A protein surface that normally holds single-stranded DNA posed an awkward chemical problem. The site, on the single-stranded DNA-binding protein from Bifidobacterium, was a spread of strands and loops rich in arginines, with acidic and aromatic side chains scattered among them. An 84-residue minibinder had to accommodate both charges while covering the nonpolar patches in between.

Target sequence: MALDPSIAVIRGRLAADPELRTTRGGANVASFRVLSSGWERDTAGQRVDVTPTSWQCEAWRDLADHIGASLVKGSQVIITAHPRTDHYQTRDGADRWATRWVVDDIGASLKTATVQITRTRRDHTPGPSTPPASAPAPNPTGPATDPFAGYGQPDPGYDDYEQSDPEF

Starting binder sequence: GASLDLPAGLVIYKAVPDPDDPDKKDYRLIVEAASGEVFFAYIGPENKATFEPSSNLSDEEKQALQDLAKAVEEYEKAFERLNQ

The two are predicted to dock like this:
């Protein structure tokens, strides 16, 4: 837990497809850069684009997998993230800081796109715990698998220490 | 401060165990390219170096990072054999 926690809300577009990797411990990670663009008026009243803010982001575990399966270069997103900063010193002795943003949550922005929602299944295997002859046949009453069945269940891939605070 | 020069003009300013890796076996690097761009790179399993996707690296720079990742793993394996 951070002593002085900070959270950013970041809006922008992916500068490139996410880079996926797996750590030696087997955790999945997605790395990607988000560009936040803008414009302002110069002293002559003309609109000029400002240099985009670049956010180096990373996401872990199930969220990383979902990002890799869902987002590509140019995808417009809204992100909540917290910073992780590394200090280093150049060879001439100057101190420098590099910050990466660890994604707490991310969504595709609907301002310029529509989405199709596919619910992911958790890594659960009903077979090993299957009741044998009493395996129910709920499929006779269920149409072709309702994609919203179980939608109200918590997603263990989300950071849940903020999910119970609906106050905006 | 301390730094490590690599072929193709890369400079490594920092290499630490990734604090988000629970086993702390992957390394996170802070790298400066010959262009002056500073970016994050990682040395993970199978001697694979990966780096942020927006980096504008030459093939020679990419190869230098992969060679570093291989050298690190080879030294770690050799050290393990000496301790067996």
């Amino acid at each position: 837990m951070a002593l002085d926690p900070s959270i950013a809300v970041i809006r922008g577009r992916l500068a490139a497809d996410p880079e996926l990797r797996t750590t030696r411990g087997g955790a999945n990670v997605a790395s990607f850069r988000v560009l936040s663009s803008g414009w302002e008026r110069d002293t002559a009243g003309q609109r000029v684009d400002v240099t985009p803010t670049s956010w180096q982001c990373e996401a872990w575990r199930d969220l990383a997998d979902h990002i890799g399966a869902s987002l590509v270069k140019g995808s417009q997103v809204i992100i909540t993230a917290h910073p992780r900063t590394d200090h280093y010193q150049t060879r001439d002795g100057a101190d420098r800081w590099a910050t990466r943003w660890v994604v707490d949550d991310i969504g595709a922005s609907l301002k310029t796109a529509t989405v199709q929602i596919t619910r992911t299944r958790r890594d659960h295997t009903p077979g090993p715990s299957t009741p044998p002859a009493s395996a129910p046949a709920p499929n006779p009453t269920g149409p072709a698998t309702d994609p919203f069945a179980g939608y109200g269940q918590p997603d263990p891939g989300y950071d849940d220490y903020e999910q119970s605070d609906p106050e905006f | 401060g301390a730094s490590l020069d690599l072929p193709a003009g890369l400079v490594i300013y920092k290499a630490v165990p990734d604090p988000d890796d629970p086993d702390k076996k992957d390394y996170r690097l802070i790298v400066e390219a010959a262009s002056g761009e500073v970016f994050f790179a990682y040395i993970g399993p199978e001697n694979k170096a990966t780096f942020e996707p927006s980096s504008n690296l030459s093939d020679e720079e990419k190869q230098a990072l992969q060679d570093l990742a291989k050298a690190v793993e080879e030294y770690e394996k050799a050290f393990e054999r000496l301790n067996q």

All structures were modeled, and the effects on binding estimated from them have not been tested by experiment. Each variant was compared with the parent sequence, meaning the best design up to that point.

## Variant 1: P53Y

The loop substitution P53Y was predicted to be damaging and was not kept. Binder Pro53 had rested against target Glu19 and Phe32, whereas the tyrosine variant could not be placed reliably. Proline's compact, rigid ring probably suited this patch better than a bulky aromatic group.

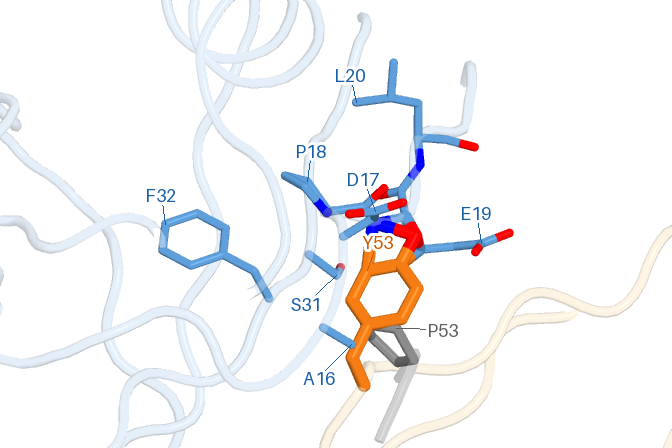
P53Y, with the old side chain in gray, the new one in orange and target residues, including Glu19 and Phe32, in blue. Each close-up shows one of several predicted models, with close polar atoms joined by dashes; some don't hold up in repeat predictions, and the text doesn't count them.

## Variant 2: Y27G

Predicted affinity fell with Y27G, in the third strand, and the parent sequence stood. Binder Tyr27 had only grazed target Arg24, yet the variant had no dependable binding mode. So small a contact explained little, and glycine may instead have loosened the strand.

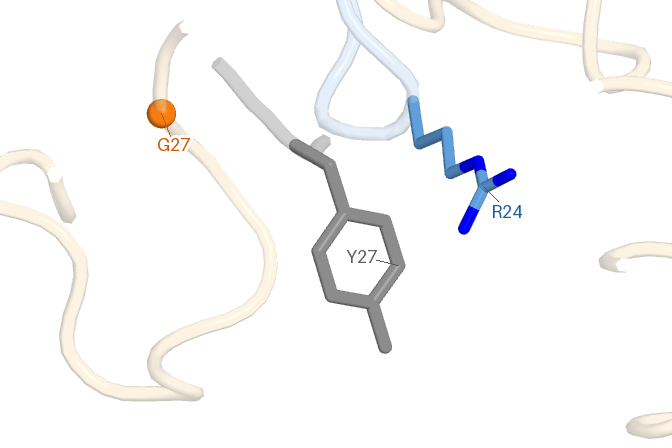
Y27G laid onto the parent's pose, with target Arg24.

## Variant 3: G44D

G44D, in the fourth strand, made a far poorer predicted binder and was dropped. The backbone of binder Gly44 had hydrogen-bonded to target Arg24, and with aspartate the complex became uncertain. An acid near an arginine might seem attractive, but this position may have lacked room for a side chain or required glycine's backbone freedom.

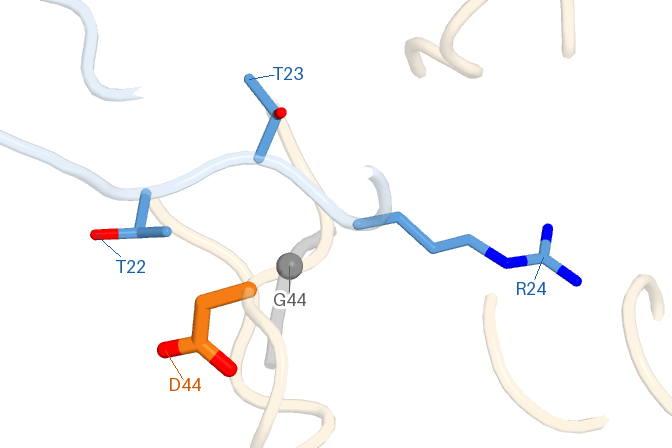
G44D with target Thr22, Thr23 and Arg24.

## Variant 4: I30D

The third-strand substitution I30D was computed to be strongly unfavorable, so isoleucine stayed. Binder Ile30 had lain against target Asp86 and Tyr88. No trustworthy arrangement emerged for the variant, plausibly because it removed nonpolar contact with the ring and brought two acids together.

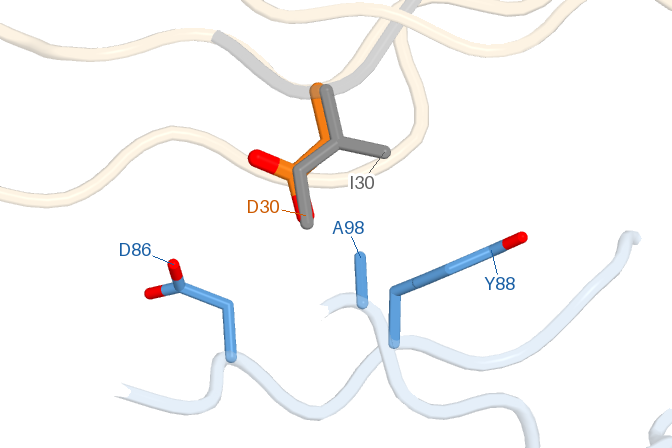
I30D superimposed on the parent's pose, with target Asp86, Tyr88 and Ala98.

## Variant 5: A2K

With A2K, in the N-terminal loop, predicted affinity rose, and this variant became the parent sequence. Lysine, like alanine, only brushed target Gln89, so its own contacts did not explain the gain. Elsewhere, binder Glu52 gained a salt bridge to target Arg100, while binder Arg28 traded its proximity to that arginine for proximity to target Arg84. Any benefit may have been indirect.

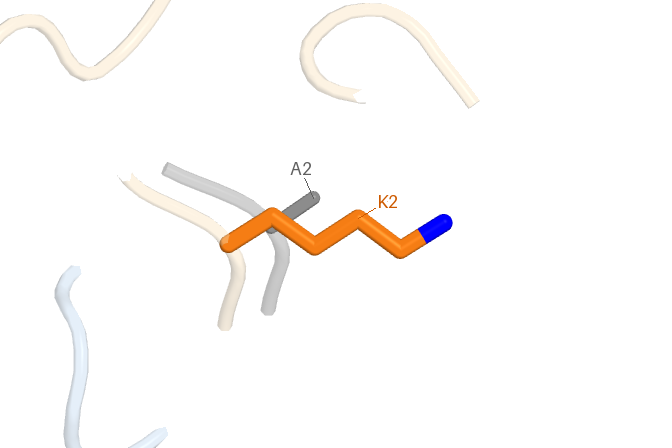
A2K, with no target residue near enough to be drawn.

## Variant 6: K25I

The loop variant K25I was predicted to bind much more weakly and was set aside. Binder Lys25 had hydrogen-bonded to target Arg24 through its backbone, and the variant's placement was unresolved. Isoleucine could in principle make the same bond, so its branched, nonpolar side chain may have disturbed the loop's shape.

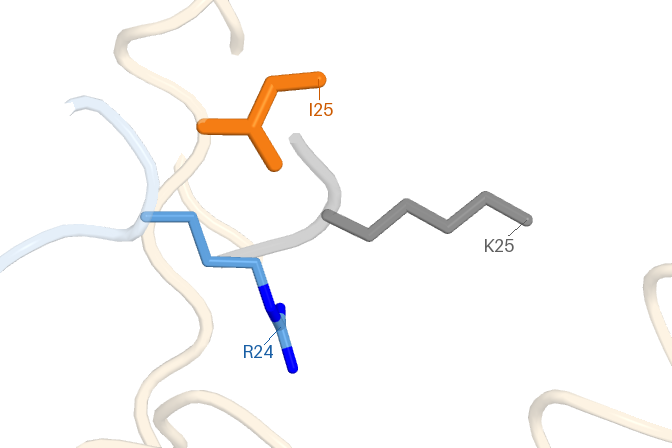
K25I overlaid on the parent's pose, with target Arg24.

## Variant 7: D26A

D26A, in the same loop, was predicted to be severely damaging and was discarded. Binder Asp26 had nestled against target Thr23 and Arg24, forming both a salt bridge with the arginine and a hydrogen bond to its backbone. A methyl group can make neither polar interaction, which probably explained why no convincing complex was found.

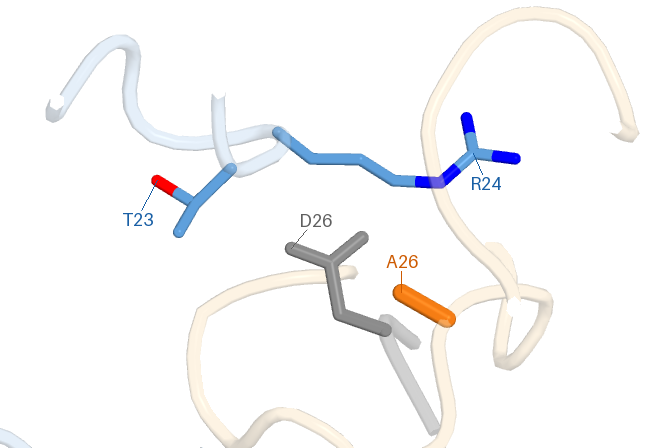
D26A beside target Thr23 and Arg24.

## Variant 8: D26Q

Predicted affinity fell steeply with D26Q, leaving aspartate in place. Glutamine can form hydrogen bonds, but it is longer and uncharged, and the variant lacked a reliable fit. Together with the alanine result, this suggested that target Thr23 and Arg24 were best met by a short, acidic side chain.

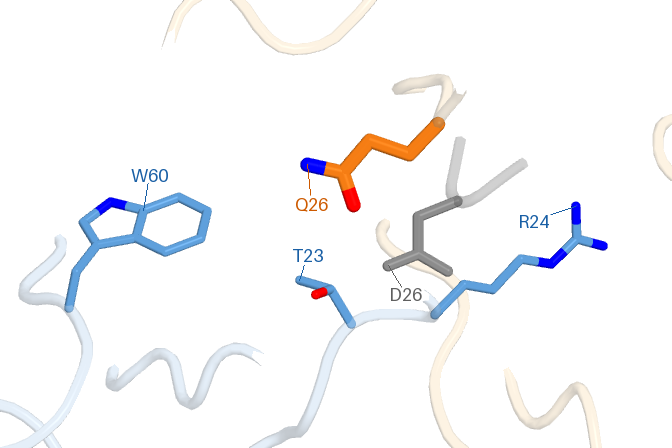
D26Q with target Thr23, Arg24 and Trp60.

## Variant 9: Y13L

Y13L, in the second strand, was predicted to be tolerated, without displacing the parent sequence. Leucine covered target Tyr88 and Thr90 as tyrosine had, suggesting that an aromatic ring was dispensable. Binder Gly1 and Ser3 lost their hydrogen bonds to the target's Thr90–Arg91 segment, while binder Val11 gained contact with Arg91, perhaps in compensation.

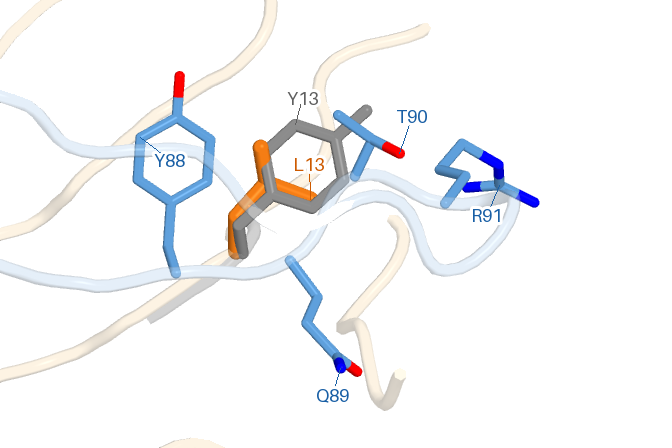
Y13L alongside target Tyr88, Gln89, Thr90 and Arg91.

## Variant 10: D5R

The first-strand charge reversal D5R left predicted affinity about level and was not adopted. The salt bridge from binder Asp5 to target Arg91 gave way to neighboring positive charges. Among other shifts, binder Phe40 gained contact with target Gln56, and binder Asp18 lost its salt bridge to target Arg21. The pairing with Arg91 apparently contributed little on balance.

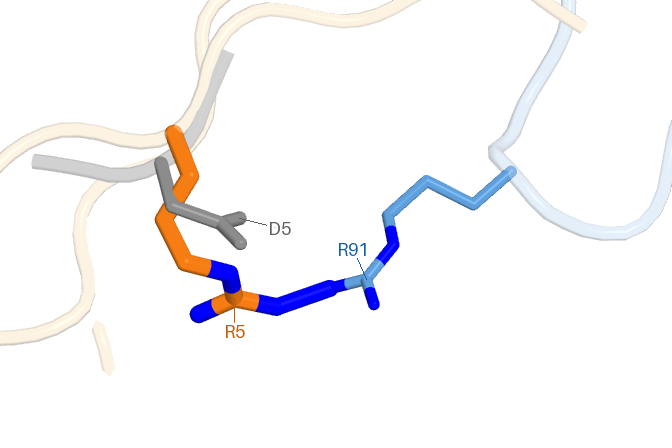
D5R next to target Arg91.

## Variant 11: P45A

P45A, in the fourth strand, gave a better predicted binder and joined A2K in the parent sequence. Binder Pro45 had leaned on target Thr22, Thr23 and Arg24. Alanine retained contact with Thr22 and added a hydrogen bond between the two backbones. Proline has no amide hydrogen to donate, so restoring one plausibly let the strands pair.

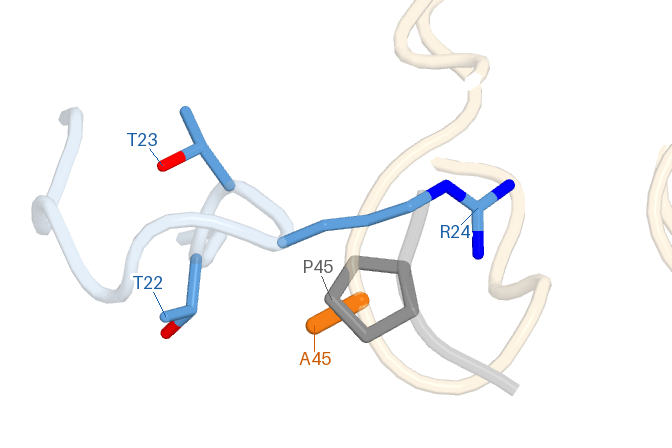
P45A with target Thr22, Thr23 and Arg24.

## Variant 12: A45N

A45N was computed to be highly unfavorable, and alanine remained. Binder Ala45 had sat against target Thr22 with their backbones hydrogen-bonded, but the asparagine variant could not be positioned with confidence. Asparagine also has a backbone amide hydrogen, so its larger, polar side chain was the likelier difficulty.

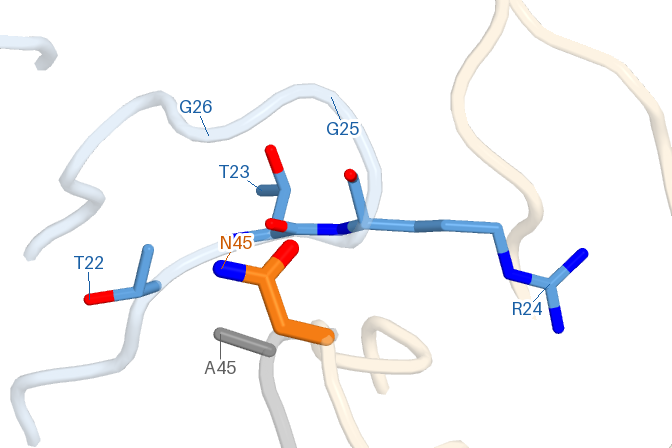
A45N with the target segment from Thr22 to Gly26.

## Variant 13: D5W

A much poorer predicted binder resulted from D5W, which was not retained. Tryptophan lay against target Arg91 in place of the salt bridge, and binder Ser3 lost its hydrogen bond to that arginine, although binder Asp20 gained contact with target Trp60. Since arginine had been tolerated at position 5, the bulky ring seemed more at fault than the lost charge.

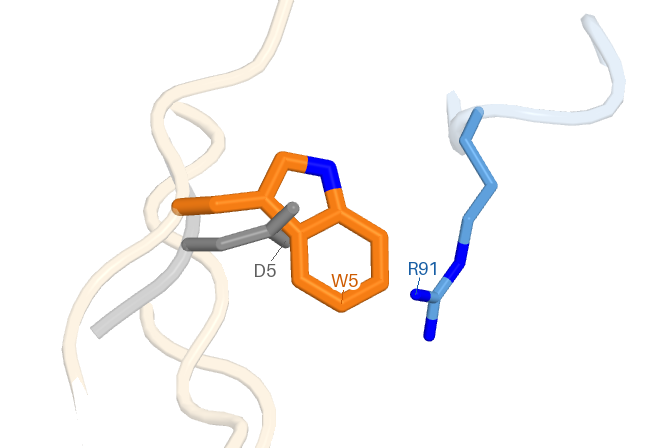
D5W beside target Arg91.

## Variant 14: K25Q

With K25Q, predicted affinity fell sharply, so lysine was kept. In the parent sequence, binder Lys25 both touched target Arg24 and hydrogen-bonded to it through the backbone, while the variant gave no credible binding geometry. Polar glutamine fared like nonpolar isoleucine, suggesting that lysine's charge or long, flexible chain mattered more than the absence of branching.

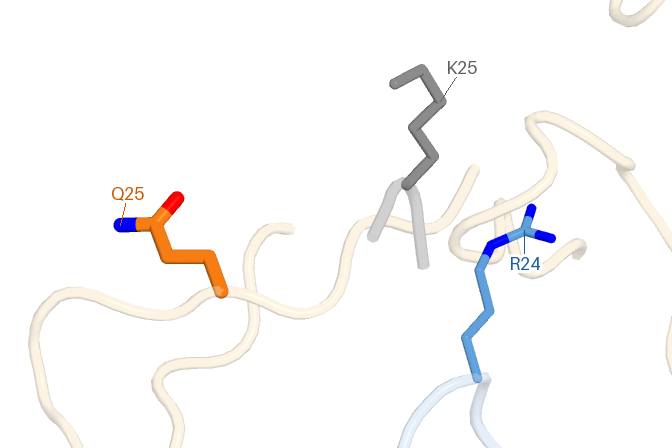
K25Q placed onto the parent's pose, with target Arg24.

## Variant 15: A45S

The A45S variant was predicted to bind more weakly and went no further. Serine preserved the backbone hydrogen bond with target Thr22 and added another from its hydroxyl to that residue's backbone, but lost alanine's packing. The added bond may not have repaid the cost of stripping water from the hydroxyl.

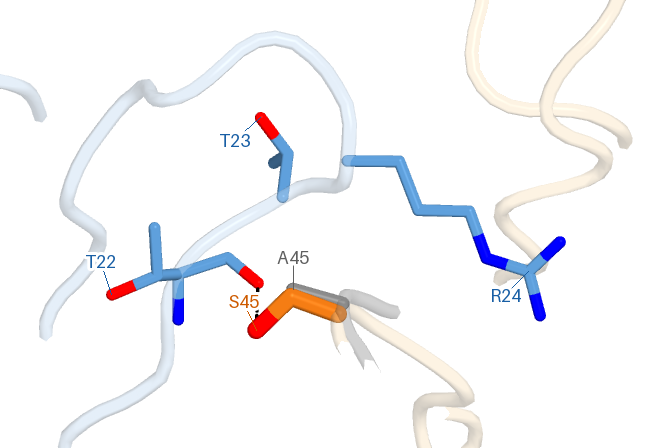
A45S near target Thr22, Thr23 and Arg24.

## Variant 16: E52D

The loop substitution E52D was predicted to be advantageous and entered the parent sequence. Aspartate kept glutamate's salt bridge to target Arg33 and gave up contact with target Gln56. Binder Pro53 now also reached target Asp17, and binder Lys14 met target Tyr88. The shorter acid may have let the loop settle closer.

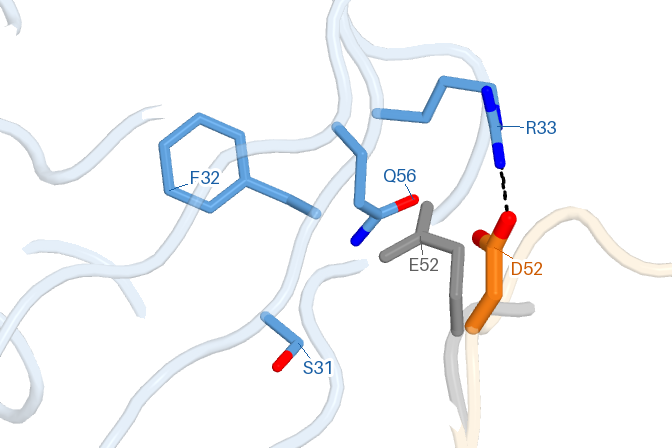
E52D with target Ser31, Phe32, Arg33 and Gln56.

## Variant 17: K14N

K14N, in the second strand, was computed to be very unfavorable and was rejected. Asparagine maintained the hydrogen bond to the backbone of target His87 but lost lysine's contact with target Tyr88, and binder Pro53 drew away from target Asp17. Lysine's long hydrocarbon stem probably supplied packing that the short amide could not.

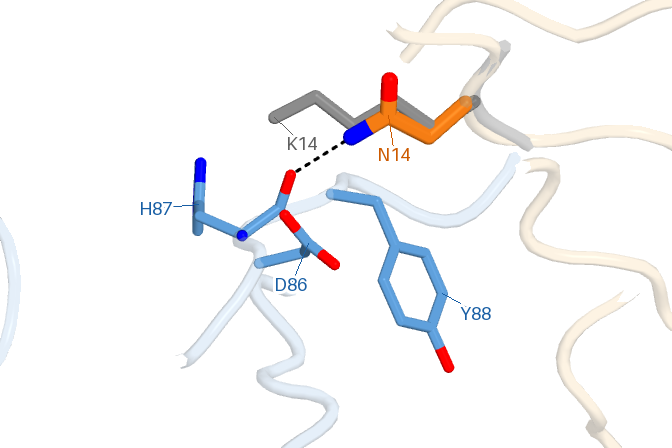
K14N with target Asp86, His87 and Tyr88.

## The resulting design

The best design overall carried A2K/P45A/E52D and was predicted to bind far more tightly than the starting sequence, with a confidently modeled interface.

Final binder sequence: GKSLDLPAGLVIYKAVPDPDDPDKKDYRLIVEAASGEVFFAYIGAENKATFDPSSNLSDEEKQALQDLAKAVEEYEKAFERLNQ

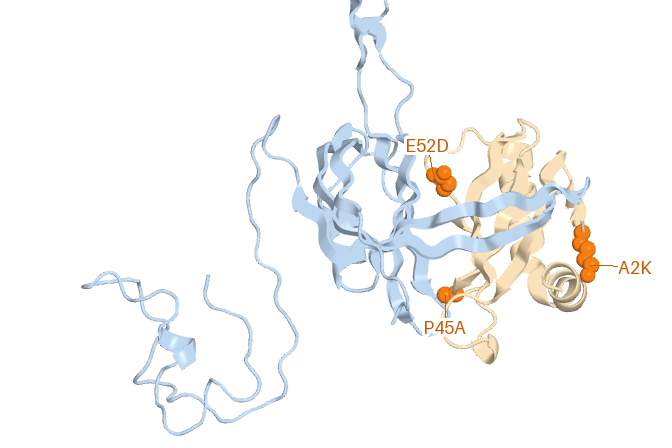
The whole final complex, with the target in pale blue, the binder in pale orange and side chains that differ from the start as orange spheres.

## What this target wants from a binder

The predictions favored a close fit around target Thr22, Thr23 and Arg24. On the binder, that meant lysine at 25, aspartate at 26, glycine at 44 and, at 45, a small nonpolar residue with a free backbone amide. Asp26 retained its packing and its hydrogen bond to the Arg24 backbone in the final model, though not the salt bridge.

Around target Tyr88, the predictions favored hydrocarbon contact from binder Ile30, the stem of Lys14 and either tyrosine or leucine at 13. Near target Phe32 and Arg33, they favored a short acid at binder position 52 followed by proline. Binder Phe40 covered target Gln56 and Ala98 through Arg100, and binder Arg28 paired with target Asp86, but neither position was varied. Lysine was preferred to alanine at binder position 2 for no clear local reason.

The binder substitutions to avoid, on these predictions, were aspartate at 30 or 44, large aromatics at 5 or 53, glycine at 27, polar side chains at 45, and neutral replacements for Lys14, Lys25 or Asp26. Despite the target's many arginines, charge pairing alone was an unreliable guide, and side-chain size and backbone fit appeared to matter at least as much.